Side-chain changes in a nanobody designed against an Iodobacter MmcQ/YjbR family DNA-binding protein

The starting design was a nanobody (VHH) modelled against strands and adjoining loops of the target, an MmcQ/YjbR family DNA-binding protein from Iodobacter.

Target sequence: MDIEATKNYCRSLAGASEKVFAAPANIHVFYVGDKQFAWFKTSQPEQGRLSIRSAAERFLELTDQEGIKPARYMQRFHWISISDLTSKESGFIRMLIDESYQKAFSNLTKKTQKNIKPVNS

Starting design: QVQLVESGGGLVQAGDSLRLSCAASGRKVDFIYMGWFRQAPGKERERVASIGIREDYTDYADSVKGRFTISRDNAKRTLYLQMNTLKPEDTAVYYCAAMTENFDQYWGQGTQVTVSS

Folding the sequences together gives this model.
Amino acid sequence: MDIEATKNYCRSLAGASEKVFAAPANIHVFYVGDKQFAWFKTSQPEQGRLSIRSAAERFLELTDQEGIKPARYMQRFHWISISDLTSKESGFIRMLIDESYQKAFSNLTKKTQKNIKPVNS
Amino acid sequence: QVQLVESGGGLVQAGDSLRLSCAASGRKVDFIYMGWFRQAPGKERERVASIGIREDYTDYADSVKGRFTISRDNAKRTLYLQMNTLKPEDTAVYYCAAMTENFDQYWGQGTQVTVSS
């Protein structure tokens, strides 16, 4: 999936916001409320590398796949990194982002959830 | 109110060793990352070495590999940089940096290292 298209997908999610952090992080972070759901590396090597939070039960399966590894420094939180987004099918990348977003959203207060998605599903 | 304070800098001759320290004080927080950066006059700040909270990830700039060793003492909340076989090109202000899982970032004020030939 194209890196800029992937960022635009993150921006399209309900209540999404973003912030860029300089060194030492060098990442572009997407949030829902105060919870982070995606990061993009802003520096070389691997500029544009996507990191997202996986469910604990999926972590070993996902990190066993080619081009997916534990996120550096965040392995114990089940964050994963995708080294080359362009080598991955876009439906697969959107599915991973949706899962990370939903986990972040579920950790918000009920008040914050309602402010972001006022109409019940 | 987390503060990082570097110490151990000074003037040395090429080939000498120095050990830099960085003490964390104030509110106790977990740092997923600590690292050493340096900035020489007229140059951009560059990463020298980095280490994870459990020393599970260490990384070094190519220019210092084999000469510098990063370590940390969690009981003392202190980060170290052992600098061996110093060269004039290692002359810089050395900064300590730390980062939390929420990307709160902390920097020290720096310590000067000057290596004469």

The binder's CDR3 set Phe103 among target Phe21, Ile27, Val29, Gln36 and Trp39. CDR1 and CDR2 met the target loop around Tyr73, while framework Phe37 and Trp107 rested on target Pro24. Residues are numbered sequentially along each chain, not by an antibody scheme. All structures and effects on binding were computed rather than measured. Each candidate was made from, and compared with, the best design so far, termed the template.

1. Tyr33Leu/Ser50Gly/Gly52Asp/Tyr57Trp altered CDR1 and CDR2. Tyr33 had packed against target Pro24 and Tyr73, Ser50 and Gly52 had grazed Tyr73, and Tyr57 had lain on target Arg72 and Tyr73 while hydrogen-bonding to Gln75. The candidate was a far poorer predicted binder. It could not be placed reliably on the target, and no single change could be blamed.

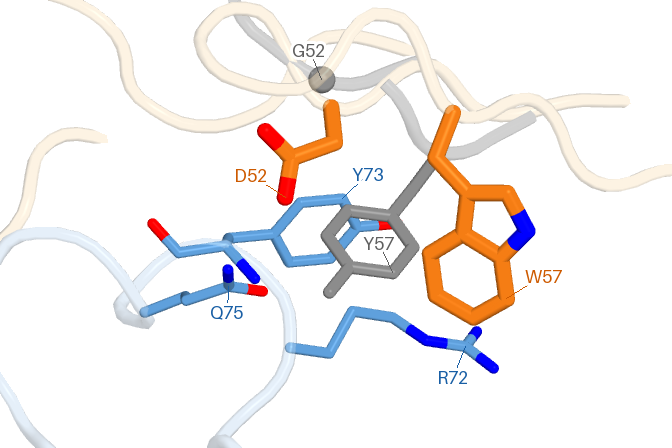
Tyr57Trp and Gly52Asp laid onto the template's pose, with old side chains gray, new ones orange and target Arg72, Tyr73 and Gln75 blue. Each close-up shows one of several predicted models, with close polar atoms joined by dashes; the text counts only contacts that most of the models share.

2. Glu101Arg/Asn102Tyr lay in CDR3, where Glu101 had packed against target Met74 and Phe77 and made a backbone hydrogen bond to Gln36, which binder Asn102 brushed. This was a better predicted binder and became the template. Arg101 kept the same contacts, and Tyr102 lightly touched target Phe21 and Gln36. Such similar contacts did not explain the gain.

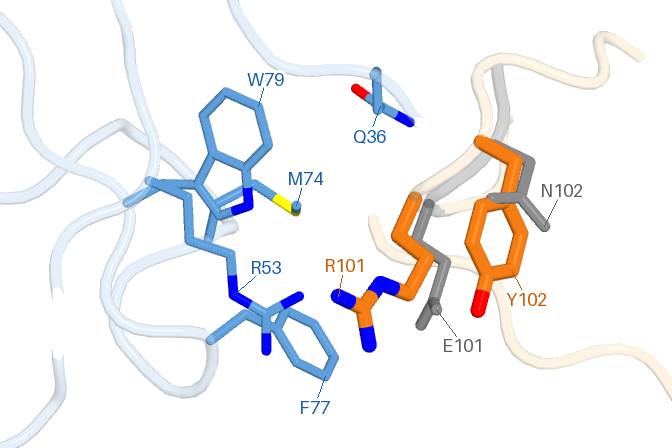
Glu101Arg and Asn102Tyr with target Gln36, Arg53, Met74 and Phe77.

3. Gln105Leu replaced a CDR3 glutamine that rested on target Pro24 and hydrogen-bonded to the Ala22 backbone. The result was a poorer predicted binder. Leucine still met Pro24 but could not form the hydrogen bond, and binder Phe103 and Trp107 lost their packing on target Gln36 and Pro24, respectively. It probably offered too little in exchange.

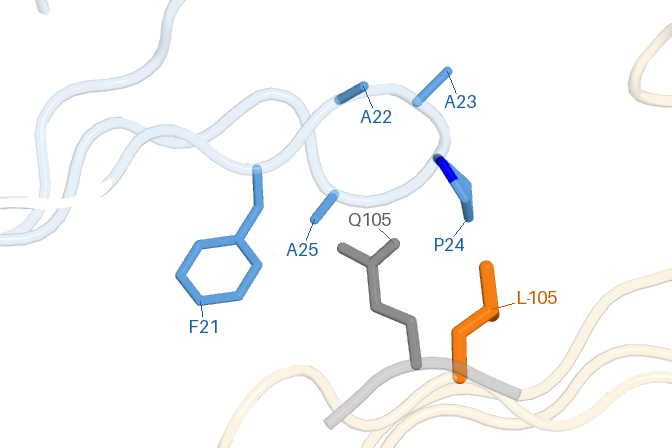
Gln105Leu beside target Ala22, Pro24 and Ala25.

4. Tyr33Leu/Arg101Gly exchanged the ring lying on target Pro24 and Tyr73 and removed the side chain covering target Met74 and Phe77. A much poorer predicted binder resulted, with no dependable placement. Thinning two packing sites at once may have been responsible.

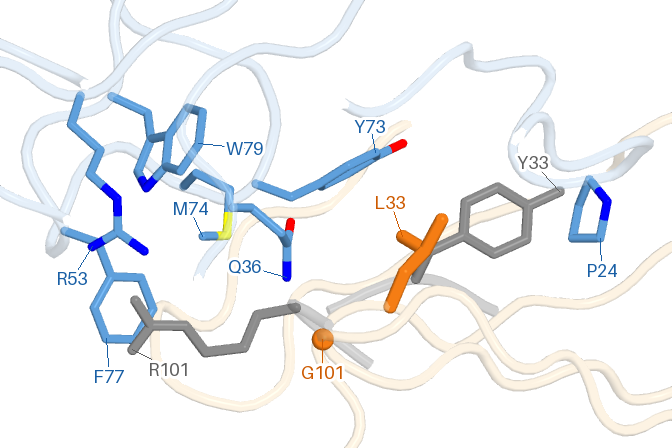
Arg101Gly and Tyr33Leu with target Pro24, Tyr73, Met74 and Phe77.

5. Glu55Asp shortened a CDR2 residue that had made no consistent target contact. The candidate proved a better predicted binder, and the change was carried forward. Asp55 packed against target Tyr73 and hydrogen-bonded to its backbone. Since the charge was unchanged, the shorter, less flexible side chain probably positioned its carboxylate better.

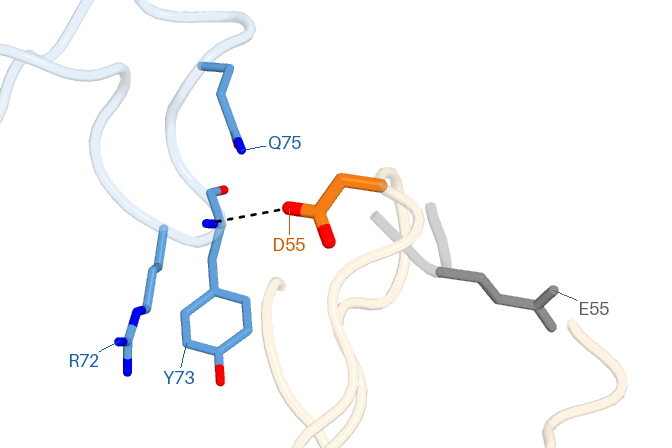
Glu55Asp near target Arg72, Tyr73 and Gln75, with the old binder laid onto the new pose.

6. In Tyr57Thr/Arg101Glu, the outgoing tyrosine had packed against target Arg72 and Tyr73, hydrogen-bonding to the former, and the arginine had covered target Met74 and Phe77 near Arg53. The pair gave a far poorer predicted binder. Glu101 retained the packing, but Thr57 made no lasting contact, and binder Asp55 lost its bond to the target backbone. A loosened CDR2 may have contributed, although the changes were not separated.

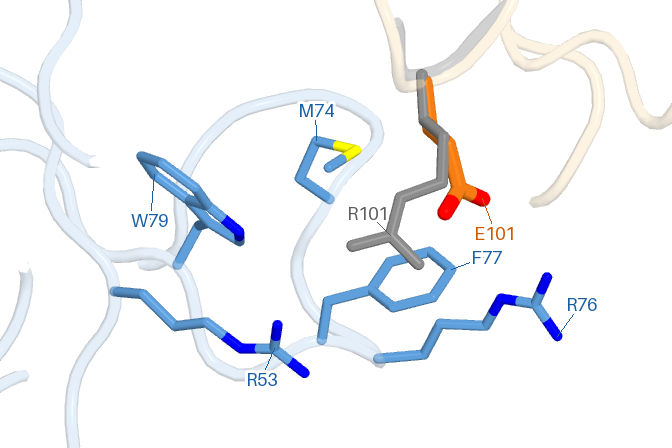
Arg101Glu with target Arg53, Met74, Arg76 and Phe77.

7. Arg54Thr/Asp55Glu/Arg101Gly/Phe103Met replaced residues that had touched, respectively, target Arg76, Tyr73, the Met74 and Phe77 pair, and the hydrophobic patch around Trp39. This candidate was a much poorer predicted binder. Thr54 and Glu55 disengaged, Gly101 kept only the backbone bond to target Gln36, and Met103 reached Phe21, Ile27 and Trp39 but no longer Ala25, Val29 or Gln36. The widespread loss of packing was the likely cause.

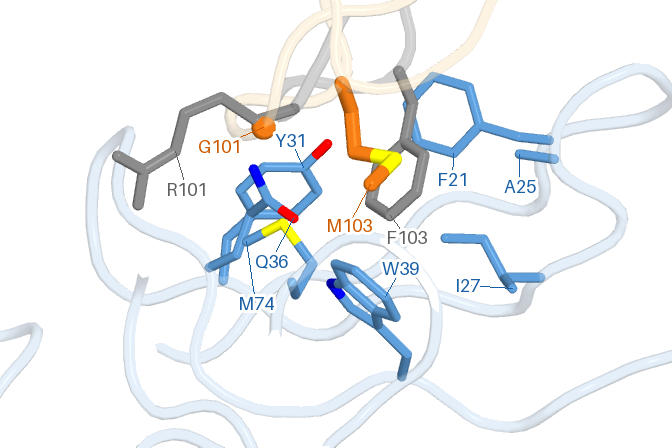
Phe103Met and Arg101Gly with target Phe21, Ile27, Gln36, Trp39 and Met74.

8. Arg54Gln/Tyr57Met/Arg101Lys/Phe103Tyr changed the CDR2 residues lying on target Arg76, Arg72 and Tyr73, and the CDR3 residues on target Met74, Phe77 and the Trp39 patch. It was a far poorer predicted binder and had no reliable pose. Burying the Tyr103 hydroxyl among nonpolar groups could have been costly, but that change was not tested alone.

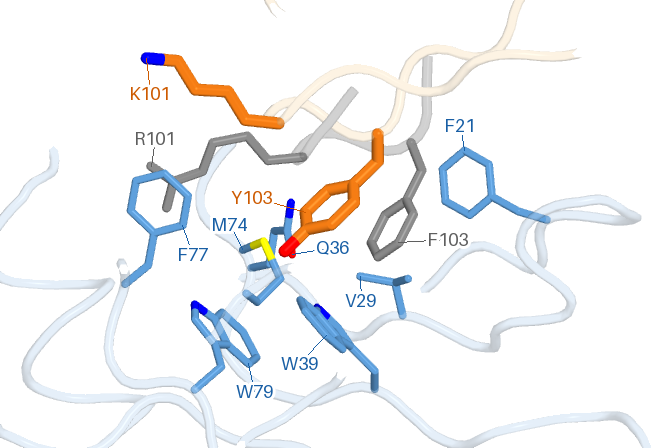
Phe103Tyr and Arg101Lys laid onto the template's pose, near target Phe21, Val29, Trp39 and Met74.

9. Gln105Phe put a ring in place of the amide that bonded to the target's Ala22 backbone and lay against Pro24. The change yielded a poorer predicted binder. Phe105 packed against target Pro24 and Ala25, but binder Met99 lost both contacts and binder Tyr33 lost Pro24. The ring may have competed with its neighbours for this loop while also forfeiting the hydrogen bond.

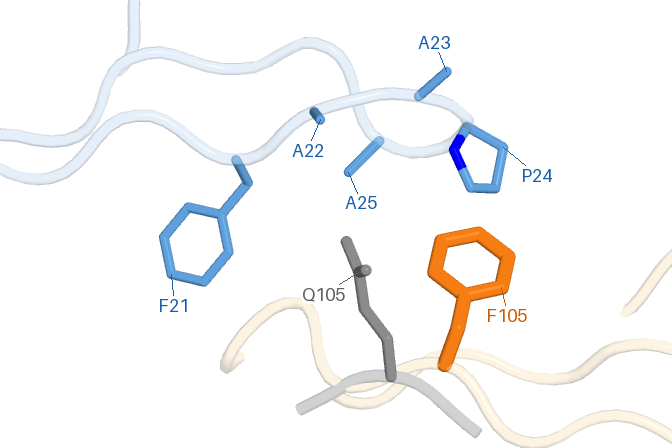
Gln105Phe beside target Ala22, Pro24 and Ala25.

10. Tyr33Ala truncated the CDR1 side chain spanning target Pro24 and Tyr73. The candidate was a poorer predicted binder. Ala33 reached only Tyr73, which gained a hydrogen bond from binder Ser50, while binder Met99 and Phe103 lost some packing. The new bond apparently did not make up for reduced coverage around Pro24.

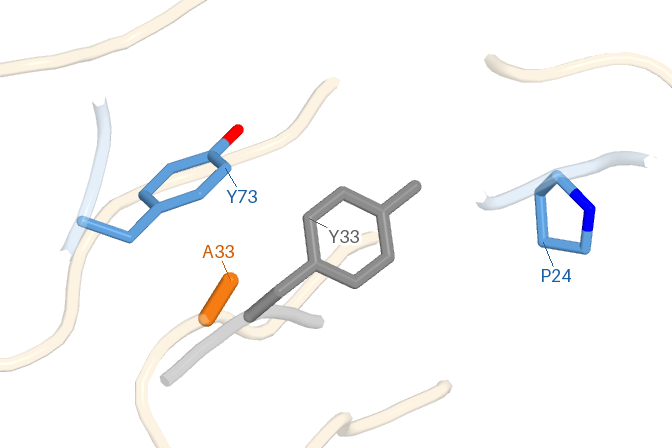
Tyr33Ala with target Pro24 and Tyr73.

11. Tyr102Gln changed a CDR3 residue that had only skimmed target Phe21 and Gln36. It made for a poorer predicted binder. Gln102 touched the same residues just as lightly, so the contacts left the difference unexplained.

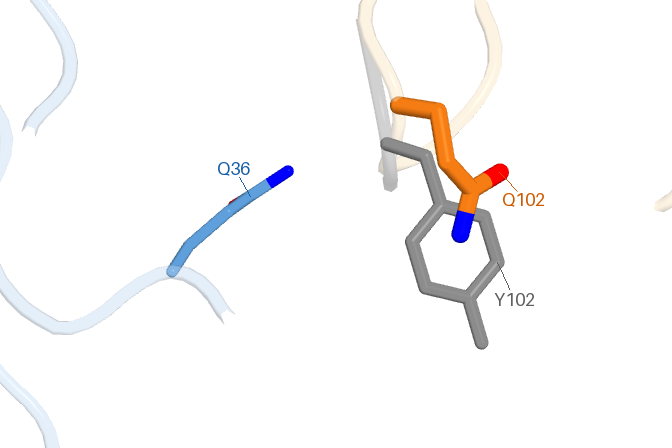
Tyr102Gln beside target Gln36.

12. Tyr33Thr/Arg54Trp/Tyr57Trp/Arg101Met involved all three CDRs, at residues that had touched target Pro24 and the loop from Arg72 to Phe77. The combination was a poorer predicted binder. Trp54 stayed on target Arg76, but Thr33 lost target Pro24, Trp57 lost the hydrogen bond to target Arg72, and Met101 lost target Phe77. These losses may have added up.

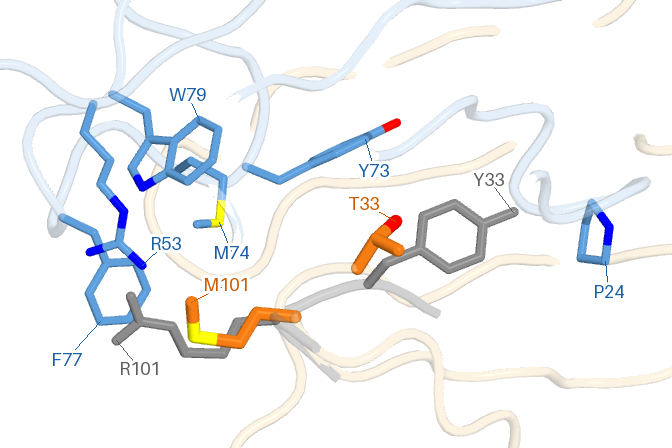
Arg101Met and Tyr33Thr with target Pro24, Tyr73, Met74 and Phe77.

13. Tyr33Glu/Tyr102Phe replaced one tyrosine packed against target Pro24 and Tyr73 and another that grazed target Phe21 and Gln36. The outcome was a much poorer predicted binder whose position on the target was uncertain. A carboxylate would be expensive to bury between proline and tyrosine rings, making Glu33 a plausible but unproven cause.

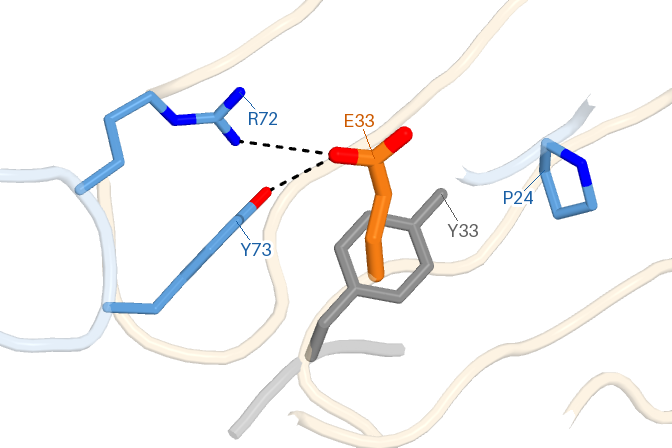
Tyr33Glu with target Pro24, Arg72 and Tyr73.

14. Arg54Trp/Arg101Val removed two arginines, one against target Arg76 and the other on target Met74 and Phe77 near Arg53. This was a far poorer predicted binder, despite the removal of two like-charge pairings. Trp54 still met Arg76, whereas Val101 kept Met74 and the backbone bond to target Gln36 but lost Phe77. Valine may have been too short for the site.

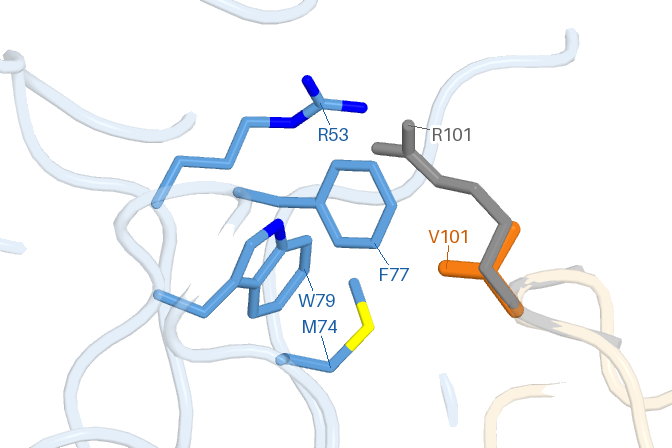
Arg101Val with target Arg53, Met74 and Phe77.

15. Ile32Val/Tyr33Ala/Arg54Tyr/Gln105Phe spanned the three CDRs. Ile32 had touched target Tyr73 and Met74, Tyr33 target Pro24 and Tyr73, Arg54 target Arg76, and Gln105 target Ala22 and Pro24. The candidate was a better predicted binder, and all four changes entered the template. Val32 kept its contacts, Ala33 kept Tyr73, and binder Ser50 gained a hydrogen bond to that tyrosine. Tyr54 packed against and hydrogen-bonded to Arg76, and Phe105 covered target Pro24 and Ala25. Tyr33Ala and Gln105Phe had each been unfavorable alone. The smaller residue may have made room for the larger at Pro24, or replacing repulsion with a hydrogen bond at Arg76 may have outweighed their costs.

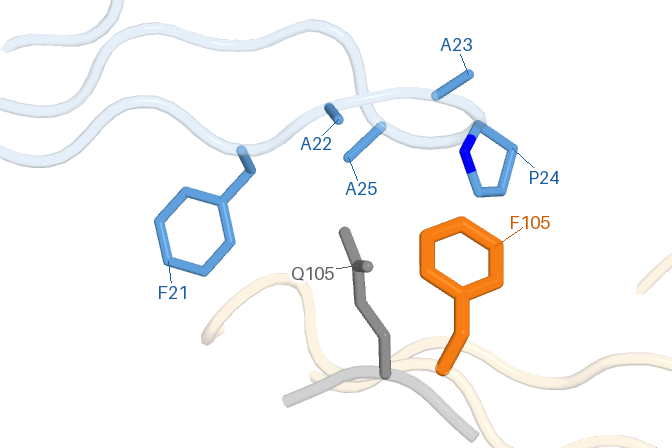
Gln105Phe with the target segment from Phe21 to Ala25.

16. Asp55Leu/Tyr57Met/Tyr102Gln/Phe105Leu replaced the residues hydrogen-bonded to target Tyr73 and Arg72, the tyrosine skimming target Phe21 and Gln36, and the ring on target Pro24 and Ala25. A much poorer predicted binder emerged. Leu55 shifted to target Gln75, Met57 and Gln102 made only glancing contacts, and Leu105 lost Ala25. A salt bridge gained between binder Asp59 and target Arg72 seemingly could not offset the missing bonds and packing.

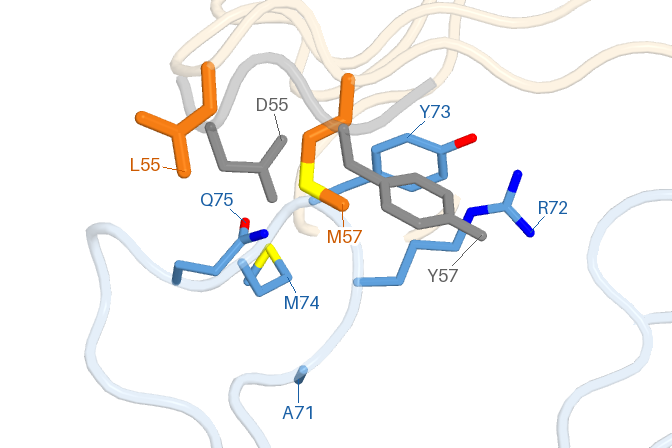
Asp55Leu and Tyr57Met with target Arg72, Tyr73 and Gln75.

17. Arg101Glu reversed the charge of the residue lying on target Met74 and Phe77, close to Arg53. The candidate was a far poorer predicted binder. Glu101 kept that packing and made a backbone hydrogen bond to target Gln36, and the nearby Arg53 might have been expected to favor an acid. The contacts therefore did not explain the preference for arginine, although this single change isolated it.

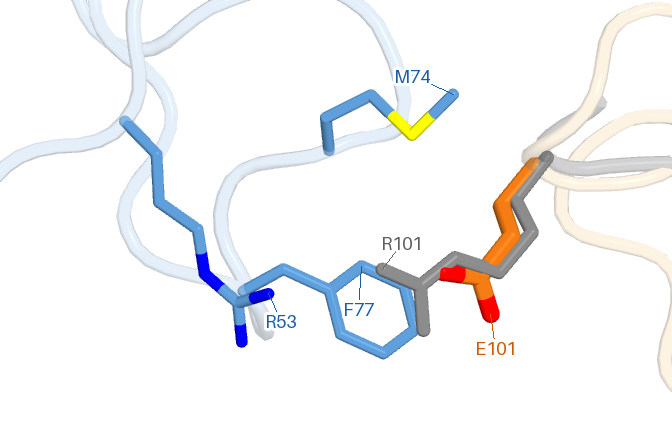
Arg101Glu with target Arg53, Met74 and Phe77.

18. Ser50Asp/Ile51Val/Tyr54Phe/Tyr57Trp was confined to CDR2. Ser50, Tyr54 and Tyr57 had hydrogen-bonded to target Tyr73, Arg76 and Arg72, respectively, and Ile51 had brushed Tyr73. The candidate was a comparable predicted binder, and the template was retained. Asp50 and Val51 preserved their contacts, Phe54 and Trp57 kept the packing without the hydrogen bonds, and binder Met99 gained contact with Tyr73. Ring packing may thus have mattered more than the two hydroxyls, though offsetting effects were possible.

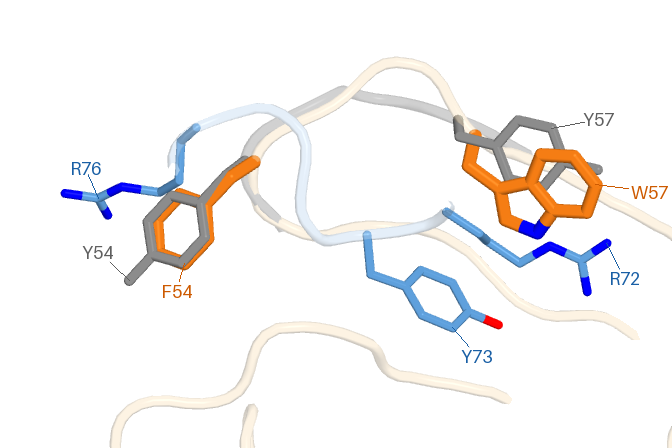
Tyr57Trp and Tyr54Phe with target Arg72, Tyr73 and Arg76.

The best design overall was candidate 15, which carried Ile32Val/Tyr33Ala/Arg54Tyr/Glu55Asp/Glu101Arg/Asn102Tyr/Gln105Phe. It was a far better predicted binder than the starting design, and its interface was modelled with confidence.

Final design: QVQLVESGGGLVQAGDSLRLSCAASGRKVDFVAMGWFRQAPGKERERVASIGIYDDYTDYADSVKGRFTISRDNAKRTLYLQMNTLKPEDTAVYYCAAMTRYFDFYWGQGTQVTVSS

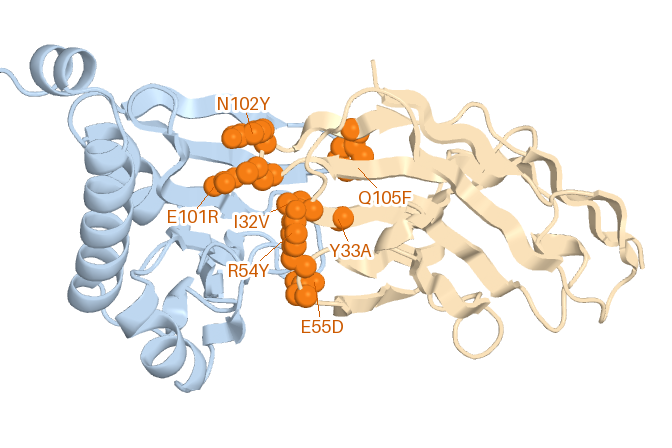
The final complex, with the target pale blue, the binder pale orange and side chains differing from the start as orange spheres.

Taken together, the predictions favored a binder that covered the target's hydrophobic strand patch and both adjoining loops. Binder Phe103 occupied the patch formed by target Phe21, Ile27, Val29 and Trp39, although alternatives were tried only alongside other changes. On target Met74 and Phe77, binder position 101 favored arginine, strongly so over glutamate, and neighbouring position 102 favored tyrosine over glutamine. Target Pro24 was covered by binder Phe37, Trp107 and Phe105, but Phe105 and the small Ala33 were favored only when introduced together with Val32 and Tyr54.

Along the target's Tyr73 loop, the predictions favored a short aspartate at binder position 55 and aromatic rings at 54 and 57, supported by a hydrogen bond from binder Ser50 and a salt bridge from binder Asp30 to target Arg76. They disfavored every combination with leucine or glutamate at binder position 33, a nonaromatic residue at 57, or a replacement for Arg101 or Phe103.